The binder covers a patch of the target, C signal, made largely of loops and edged by short stretches of helix, where aromatic and aliphatic side chains lie among charged ones. All structures and binding outcomes here are computed predictions, and none comes from an experiment.

Target sequence: MKLNKKVLLIGGTSGIGKALLERMLEDNKVEQIFATYHRRQPITNHPYTEDPDVKEPDTKATNAGTENTDTKDKVVWVTMDVTSEPSIKQAIDAIGNQAEHIDWIINAVGLLHNESHQPEKAVRQLDPDFFIENMRVNALPSLLIAKHIKPLLQARLKSSRPSETDPAIYATISARVGSISDNRLGGWYSYRMSKAALNMGMKTLAIEWQRSLKNICVAVMQPGTVDTPLSKPFQANVPDEKLFQPQQCADSLLTVLSQLTAEDTGCFVDWAGKPIDW

The starting design is a minibinder with three helices: MSYAERYAAFQREANALRRRSLEAVDAGRDPGDVLDDAAERLHDINWRVFGGDPDLLYLAADMGDLLEREVARR

The two are predicted to dock like this:
């Protein structure tokens, strides 16, 4: 029996989310992609963060009824404001009307800066509203999504017999700078704290879901960097550029996700599958 | 600008900062103040050269660590 994946991609219109969408469209093991966007995000679009505020210009709002798995007919666009629980619930309800279950969830939405604020260089630059905005965009949404998506993950267990090495995946894009043990330079209080909070929330979810969901892996991912040797910070050798291209980053992330098993749940890993200390 | 060109620019600016920081300590400036200033300036360099890419901040952290060790020897 051919195993075909139904994917929910939160943040499909820019940055790493767009790259993930494009690569999954080319994968014949992916049957259907529900990709989200949001038209009125107050957060500025930045190349290293996912911002669903970009309107999708393609008016083909289609594809669940179309048979060929190798076409762009795989994509169903769904509006979702990740900062609004009613919007999250409405989007998930709409997805549930079109799909009996979801195999993979990937959250690629994030915020690093806005029009008024750059990441803090020191504590004197900390702004309470910018801190809260980072928490609202980076940390809380993945748990609100989990709150509402659980029935579609449970339905997976009832409607098929997936192999033990093919778990459901709930992955979210975090950052190494959210690691407490890896923090050396300081600064970036709002972003670091929001990603550390995301990491704690997803670890906690993994523990809870080990009891209530079988055959699932909850993963927190570091995208897009090479773990270079530590002996000299400025050696003559230039890092390999291919790992900083969005398409190659997406390929690496998808490879890691395809190799995760249920025993890996609660992991924090990079694009190469290497564990990152919390 | 290519990644290789950005990396070379980062190295030039970070090493210039390192040299100025050590000179400031040798000239009698408080080592803690010099290191705080250097950390802020390393964030500025990362922002200008890499667009504030959080996945590349370790390069700034590596220079910060090196400078901290060199200041401690003085």
């Amino acid at each position: 029996m051919k195993l075909n994946k139904k994917v929910l991609l939160i943040g499909g219109t820019s940055g790493i989310g767009k790259a993930l969408l494009e690569r999954m469209l080319e994968d014949n093991k992916v049957e259907q992609i529900f990709a989200t966007y949001h038209r009125r995000q107050p957060i500025t679009n930045h190349p290293y963060t996912e911002d669903p505020d970009v309107k999708e210009p393609d008016t083909k709002a289609t594809n669940a009824g179309t048979e060929n798995t190798d076409t762009k007919d795989k994509v169903v666009w769904v509006t979702m404001d990740v900062t609004s629980e009613p919007s999250i619930k409405q989007a998930i309800d709409a997805i549930g009307n079109q799909a009996e279950h979801i195999d993979w969830i990937i959250n690629a939405v994030g915020l690093l800066h806005n029009e008024s604020h750059q990441p803090e260089k020191a504590v004197r630059q900390l702004d309470p509203d910018f801190f809260i905005e980072n928490m609202r965009v980076n940390a809380l949404p993945s748990l609100l999504i989990a709150k509402h998506i659980k029935p579609l993950l449970q339905a997976r267990l009832k409607s098929s017999r997936p192999s033990e090495t093919d778990p459901a995946i709930y992955a979210t894009i975090s950052a190494r700078v959210g690691s407490i043990s890896d923090n050396r330079l300081g600064g970036w209080y709002s972003y670091r704290m929001s990603k550390a909070a995301l990491n704690m929330g997803m670890k906690t979810l993994a523990i809870e879901w080990q009891r209530s969901l079988k055959n699932i892996c909850v993963a927190v991912m570091q995208p897009g960097t090479v773990d270079t040797p530590l002996s000299k910070p400025f050696q003559a050798n230039v890092p390999d550029e291919k790992l900083f291209q969005p398409q190659q980053c997406a390929d690496s992330l998808l490879t890691v996700l395809s190799q995760l098993t249920a025993e890996d749940t609660g992991c924090f890993v990079d694009w190469a599958g290497k564990p990152i200390d919390w | 600008m290519s990644y290789a060109e950005r990396y070379a620019a980062f190295q030039r600016e970070a090493n210039a900062l390192r040299r100025r920081s050590l000179e400031a300590v040798d000239a009698g400036r408080d080592p803690g103040d010099v290191l705080d200033d250097a950390a802020e300036r390393l964030h500025d360099i990362n922002w200008r050269v890499f667009g504030g890419d959080p996945d590349l901040l370790y390069l700034a952290a590596d220079m910060g660590d090196l400078l901290e060790r060199e200041v401690a020897r003085r």

Each candidate is built on, and compared with, the best design so far, called the template. Changes are always made in the binder.

Candidate 1. Binder H43, in helix 2, rests against target K121, L185 and W188, and hydrogen-bonds to W188 and the G186 backbone. What does H43F do?

Result: Predicted binding is essentially unchanged, and the template stays. Phenylalanine loses the hydrogen bonds but keeps the packing and adds target G187. A flat ring seems to serve here with or without polar atoms.

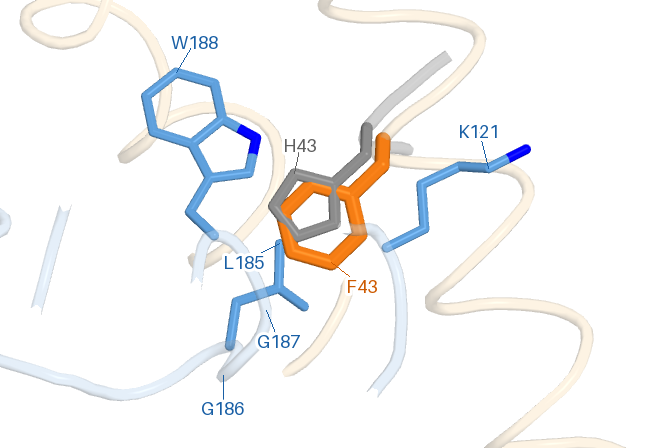
H43F beside target K121, L185, G186, G187 and W188, with the old side chain in gray, the new one in orange and target residues in blue. Each close-up shows one of several predicted models, with close polar atoms joined by dashes; only those that persist from model to model count as bonds in the text.

Candidate 2. In helix 3, binder D65 forms a salt bridge with target R184. How does the longer acid of D65E compare?

Result: The predicted effect is neutral, so the change is set aside. Glutamate keeps the bridge and also lies against R184, suggesting that charge matters more than reach.

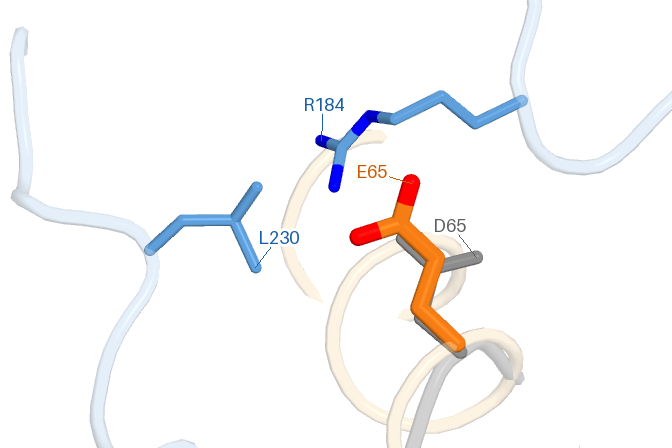
D65E with target R184 and L230.

Candidate 3. Binder Y3, near the start of helix 1, leans on target F244. What follows when Y3F removes its hydroxyl?

Result: This candidate outperforms the template in silico and replaces it. F3 touches target V238, P239 and E241 as well as F244, and its backbone hydrogen-bonds to E241. Binder Y7 also reaches target V238. Without a hydroxyl to keep solvated, the ring probably settles more fully into this largely nonpolar corner.

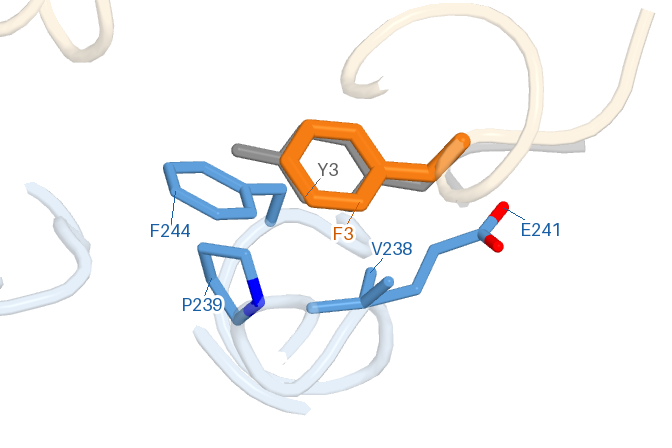
Y3F among target V238, P239, E241 and F244.

Candidate 4. Binder P54 begins helix 3, nestled against target L112, W188 and Y191. What is the effect of P54R?

Result: Predicted binding is reduced, and proline is retained. Arginine still meets both aromatic residues and hydrogen-bonds to Y191, but loses L112. A compact, rigid ring likely suits this hydrophobic spot, and the start of a helix, better than a long charged chain.

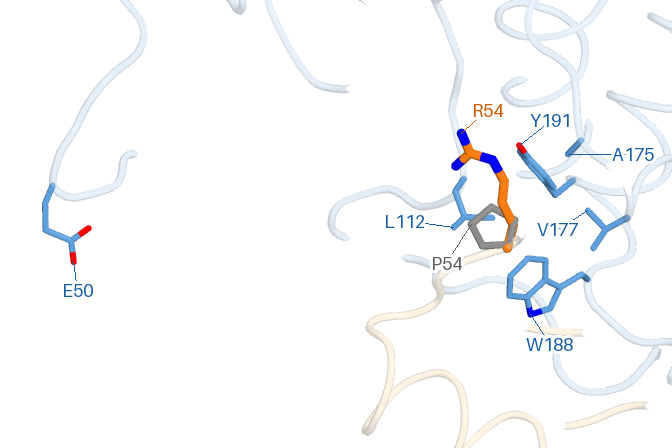
P54R with target L112, V177, W188 and Y191.

Candidate 5. Binder F10 in helix 1 contacts target F234, and W47 in helix 2 lies on target H113, Q118 and P119. Y58 in helix 3 only grazes the target, around R184 and T225. How do F10W, W47S and Y58L fare together?

Result: The candidate underperforms by a wide margin in silico and is dropped. The prediction cannot place it reliably, so there are no new contacts to read. Losing the broad ring of W47 is a plausible cause, but the three changes cannot be separated.

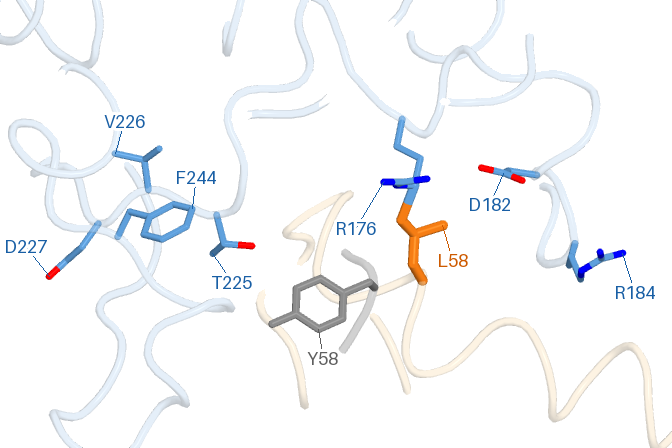
Y58L near target R184, T225, V226 and F244.

Candidate 6. Binder H43 has its packing and hydrogen bonds around target L185 and W188. N46, a turn along helix 2, hardly reaches W188, while M63 in helix 3 touches target F234. What comes of combining H43F, N46H and M63H?

Result: The predicted effect is positive, and all three changes enter the template. F43 sits as it did in candidate 1, H46 rests on target W188, and H63 meets target P233 instead of F234. Binder F10 and Q11 lose touch with F234. Fuller coverage of W188 may help. H43F alone was neutral on an earlier template, which points to the other changes or to the combination, without singling one out.

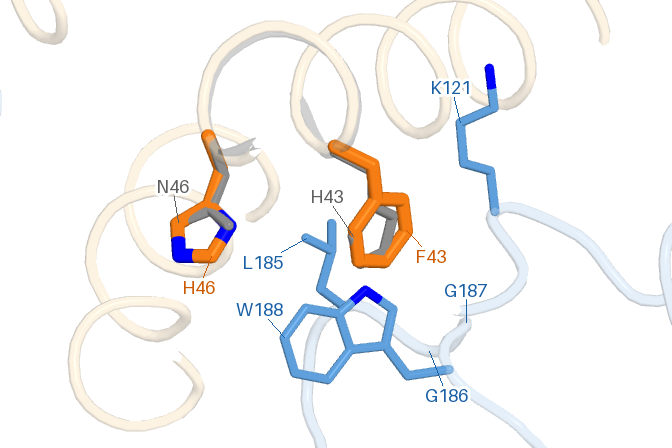
H43F and N46H beside target K121, L185, G186, G187 and W188.

Candidate 7. Binder D65 still pairs with target R184. What happens when D65Y puts a ring there?

Result: Predicted binding is reduced, so aspartate stays. Tyrosine finds target L230, but the salt bridge disappears, as does the contact between binder A61 and R184. Since glutamate was tolerated, the missing negative charge is the likely cost.

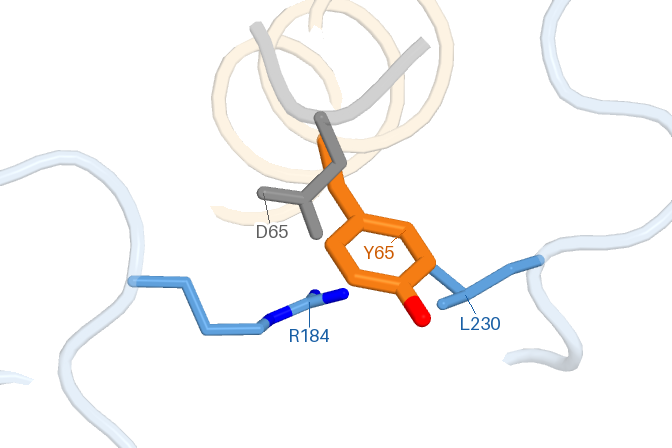
D65Y with target R184 and L230.

Candidate 8. Binder Y7, in helix 1, lies along target L230, N237, V238 and P239. What does Y7F do?

Result: Predicted binding is about the same, and Y7 remains. Phenylalanine holds on to L230 and P239 while losing N237 and V238. The hydroxyl appears dispensable, but removing it does not bring the benefit seen at position 3.

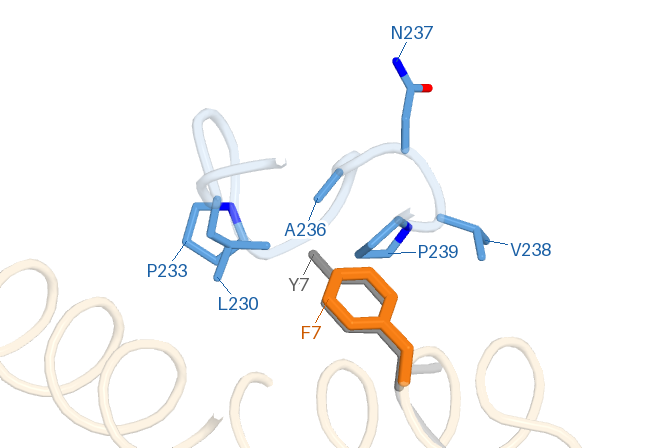
Y7F with target L230, N237, V238 and P239.

Candidate 9. Binder A39, in helix 2, makes only glancing contact with target L185. How does A39V fare?

Result: Predicted binding is improved, and V39 joins the template. Valine packs against L185, binder L57 gains contact with the same leucine, and binder D53 meets target Y48. The extra methyl groups probably fill a small hydrophobic gap.

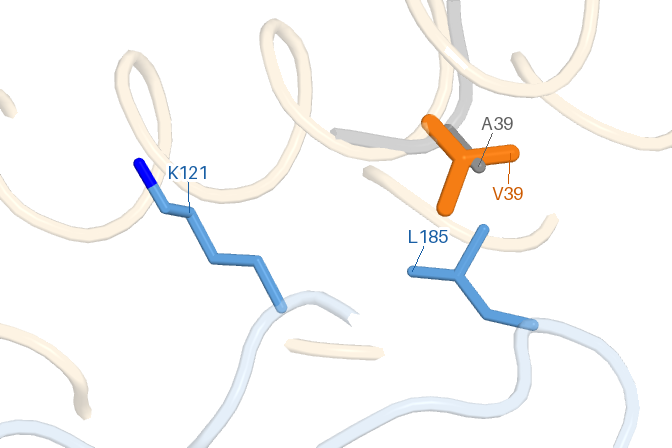
A39V next to target K121 and L185.

Candidate 10. Binder F43 now spans target K121, L185, G186, G187 and W188. What is the effect of F43R?

Result: The predicted effect is strongly negative, and the template is kept. Arginine hydrogen-bonds to the backbone of K121, L185 and G186 and still lies against the first two, but no longer packs against G187 or W188. The new bonds apparently cannot replace the ring, and a positive charge near K121 may add to the cost.

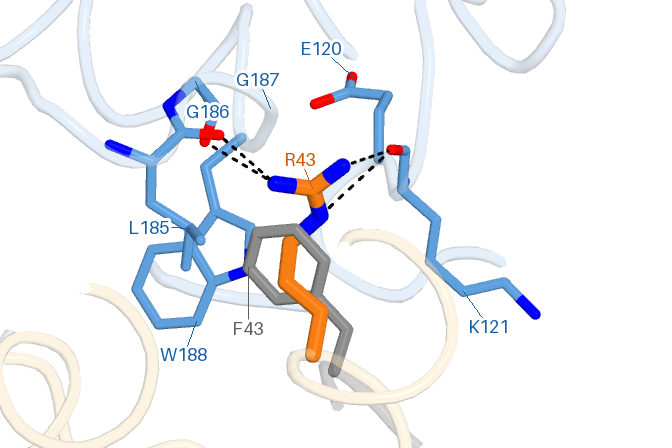
F43R with target K121, L185, G186, G187 and W188.

Candidate 11. Starting from the same ring and contacts, what does the small, neutral amide of F43N do?

Result: This candidate also falls far short of the template in silico and is discarded. Asparagine hydrogen-bonds to target W188 but packs only against K121. Histidine and phenylalanine both serve here while arginine and asparagine do not, so aromatic packing looks like the requirement.

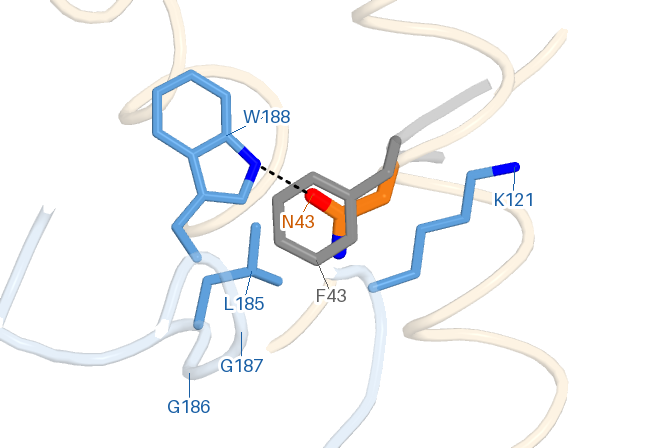
F43N with target K121, L185, G186, G187 and W188.

Candidate 12. Binder A4, in helix 1, just brushes target V238. What follows from A4R?

Result: Predicted binding is effectively unchanged, and alanine stays. Arginine makes no more of V238 than alanine did, so this position probably lies at the fringe of the interface.

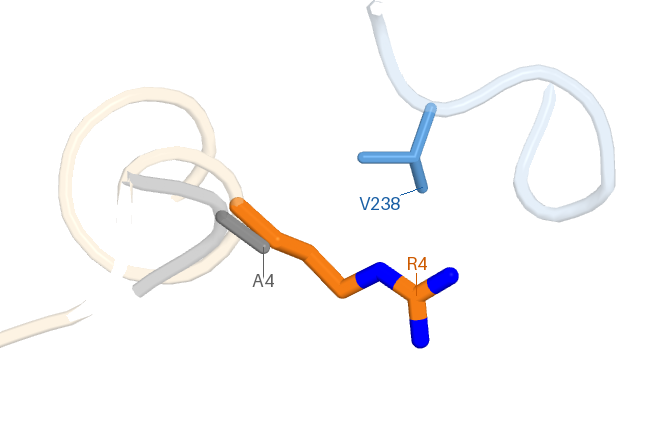
A4R near target V238.

Candidate 13. Binder L57, in helix 3, sits among target V177, L185 and W188. How does L57A compare?

Result: Predicted binding is greatly reduced, so leucine is kept. Alanine reaches only W188. Elsewhere, binder P54 loses target L112 and binder F3 loses target V238. The shorter side chain likely leaves a cavity in a central hydrophobic cluster.

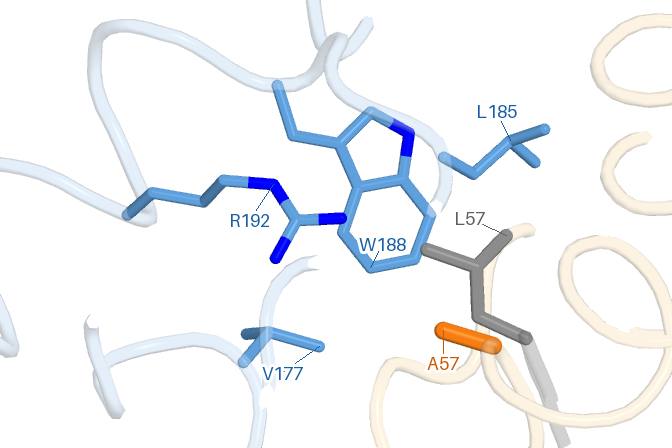
L57A with target V177, L185, W188 and R192.

Candidate 14. Binder F3 covers target V238, P239, E241 and F244, binder Y7 lies along target N237 to P239, and binder D62 in helix 3 forms a salt bridge with target R184. What do F3R, Y7K and D62N do together?

Result: The candidate underperforms in silico and is not carried forward. R3 keeps only F244, K7 trades its packing for a salt bridge with target D227, and N62 holds R184 by a hydrogen bond. The new charge pair seems not to repay the lost packing and the lost bridge, though each change's share is unknown.

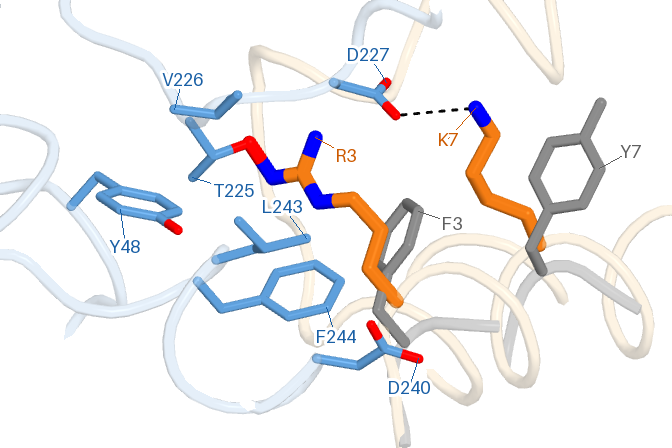
F3R and Y7K near target T225, V226, D227 and F244, with the old binder laid onto the new pose.

Candidate 15. Binder F3 occupies its corner by target F244, V39 touches target L185, and G52, in the loop before helix 3, barely reaches target L112 and W188. What comes of F3N, V39W and G52I?

Result: The predicted effect is sharply negative, with no dependable placement on the target, and the template stands. Removing the ring at 3, crowding position 39 or stiffening the glycine loop could each contribute, but no contacts are available to decide.

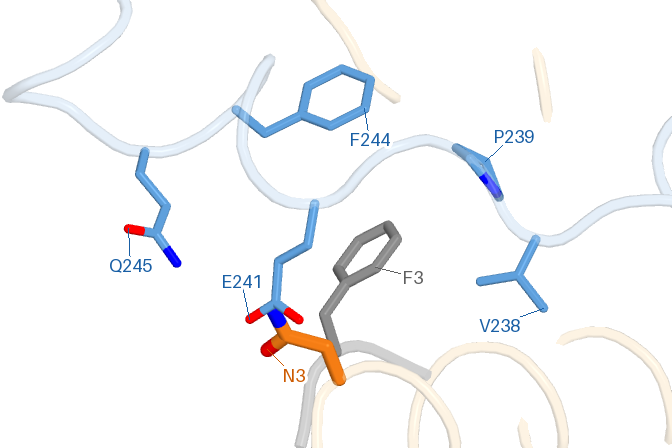
F3N near target V238, P239, E241 and F244, with the variant laid onto the earlier design's pose.

The best design is candidate 9, which carries Y3F, A39V, H43F, N46H and M63H. It far outperforms the starting design in silico, and its interface is predicted with confidence.

Final sequence: MSFAERYAAFQREANALRRRSLEAVDAGRDPGDVLDDAVERLFDIHWRVFGGDPDLLYLAADHGDLLEREVARR

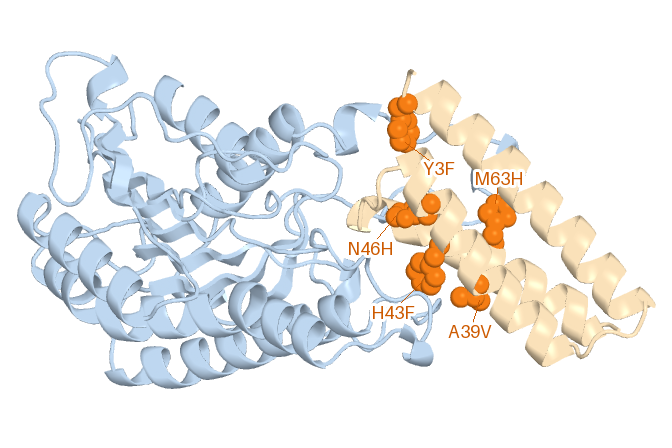
The final complex, with the target in pale blue, the binder in pale orange and the side chains that differ from the start as orange spheres.

The predictions favor a binder that closely covers the hydrophobic surface around target V177, L185 and W188. That means an aromatic ring at binder position 43, leucine's bulk at 57, a compact proline at 54 and valine over alanine at 39. At the corner formed by target V238, P239 and F244, they favor phenylalanine at 3, with either tyrosine or phenylalanine at 7. Target R184 is best met by an acid at 65, of either length. H46, W47, D62 and H63 belong to the best design but are never varied alone, so their individual worth is uncertain.

The predictions disfavor shrinking 57, removing the charge at 65, and trading the packing at 43 or 54 for flexible polar side chains, even ones that make hydrogen bonds.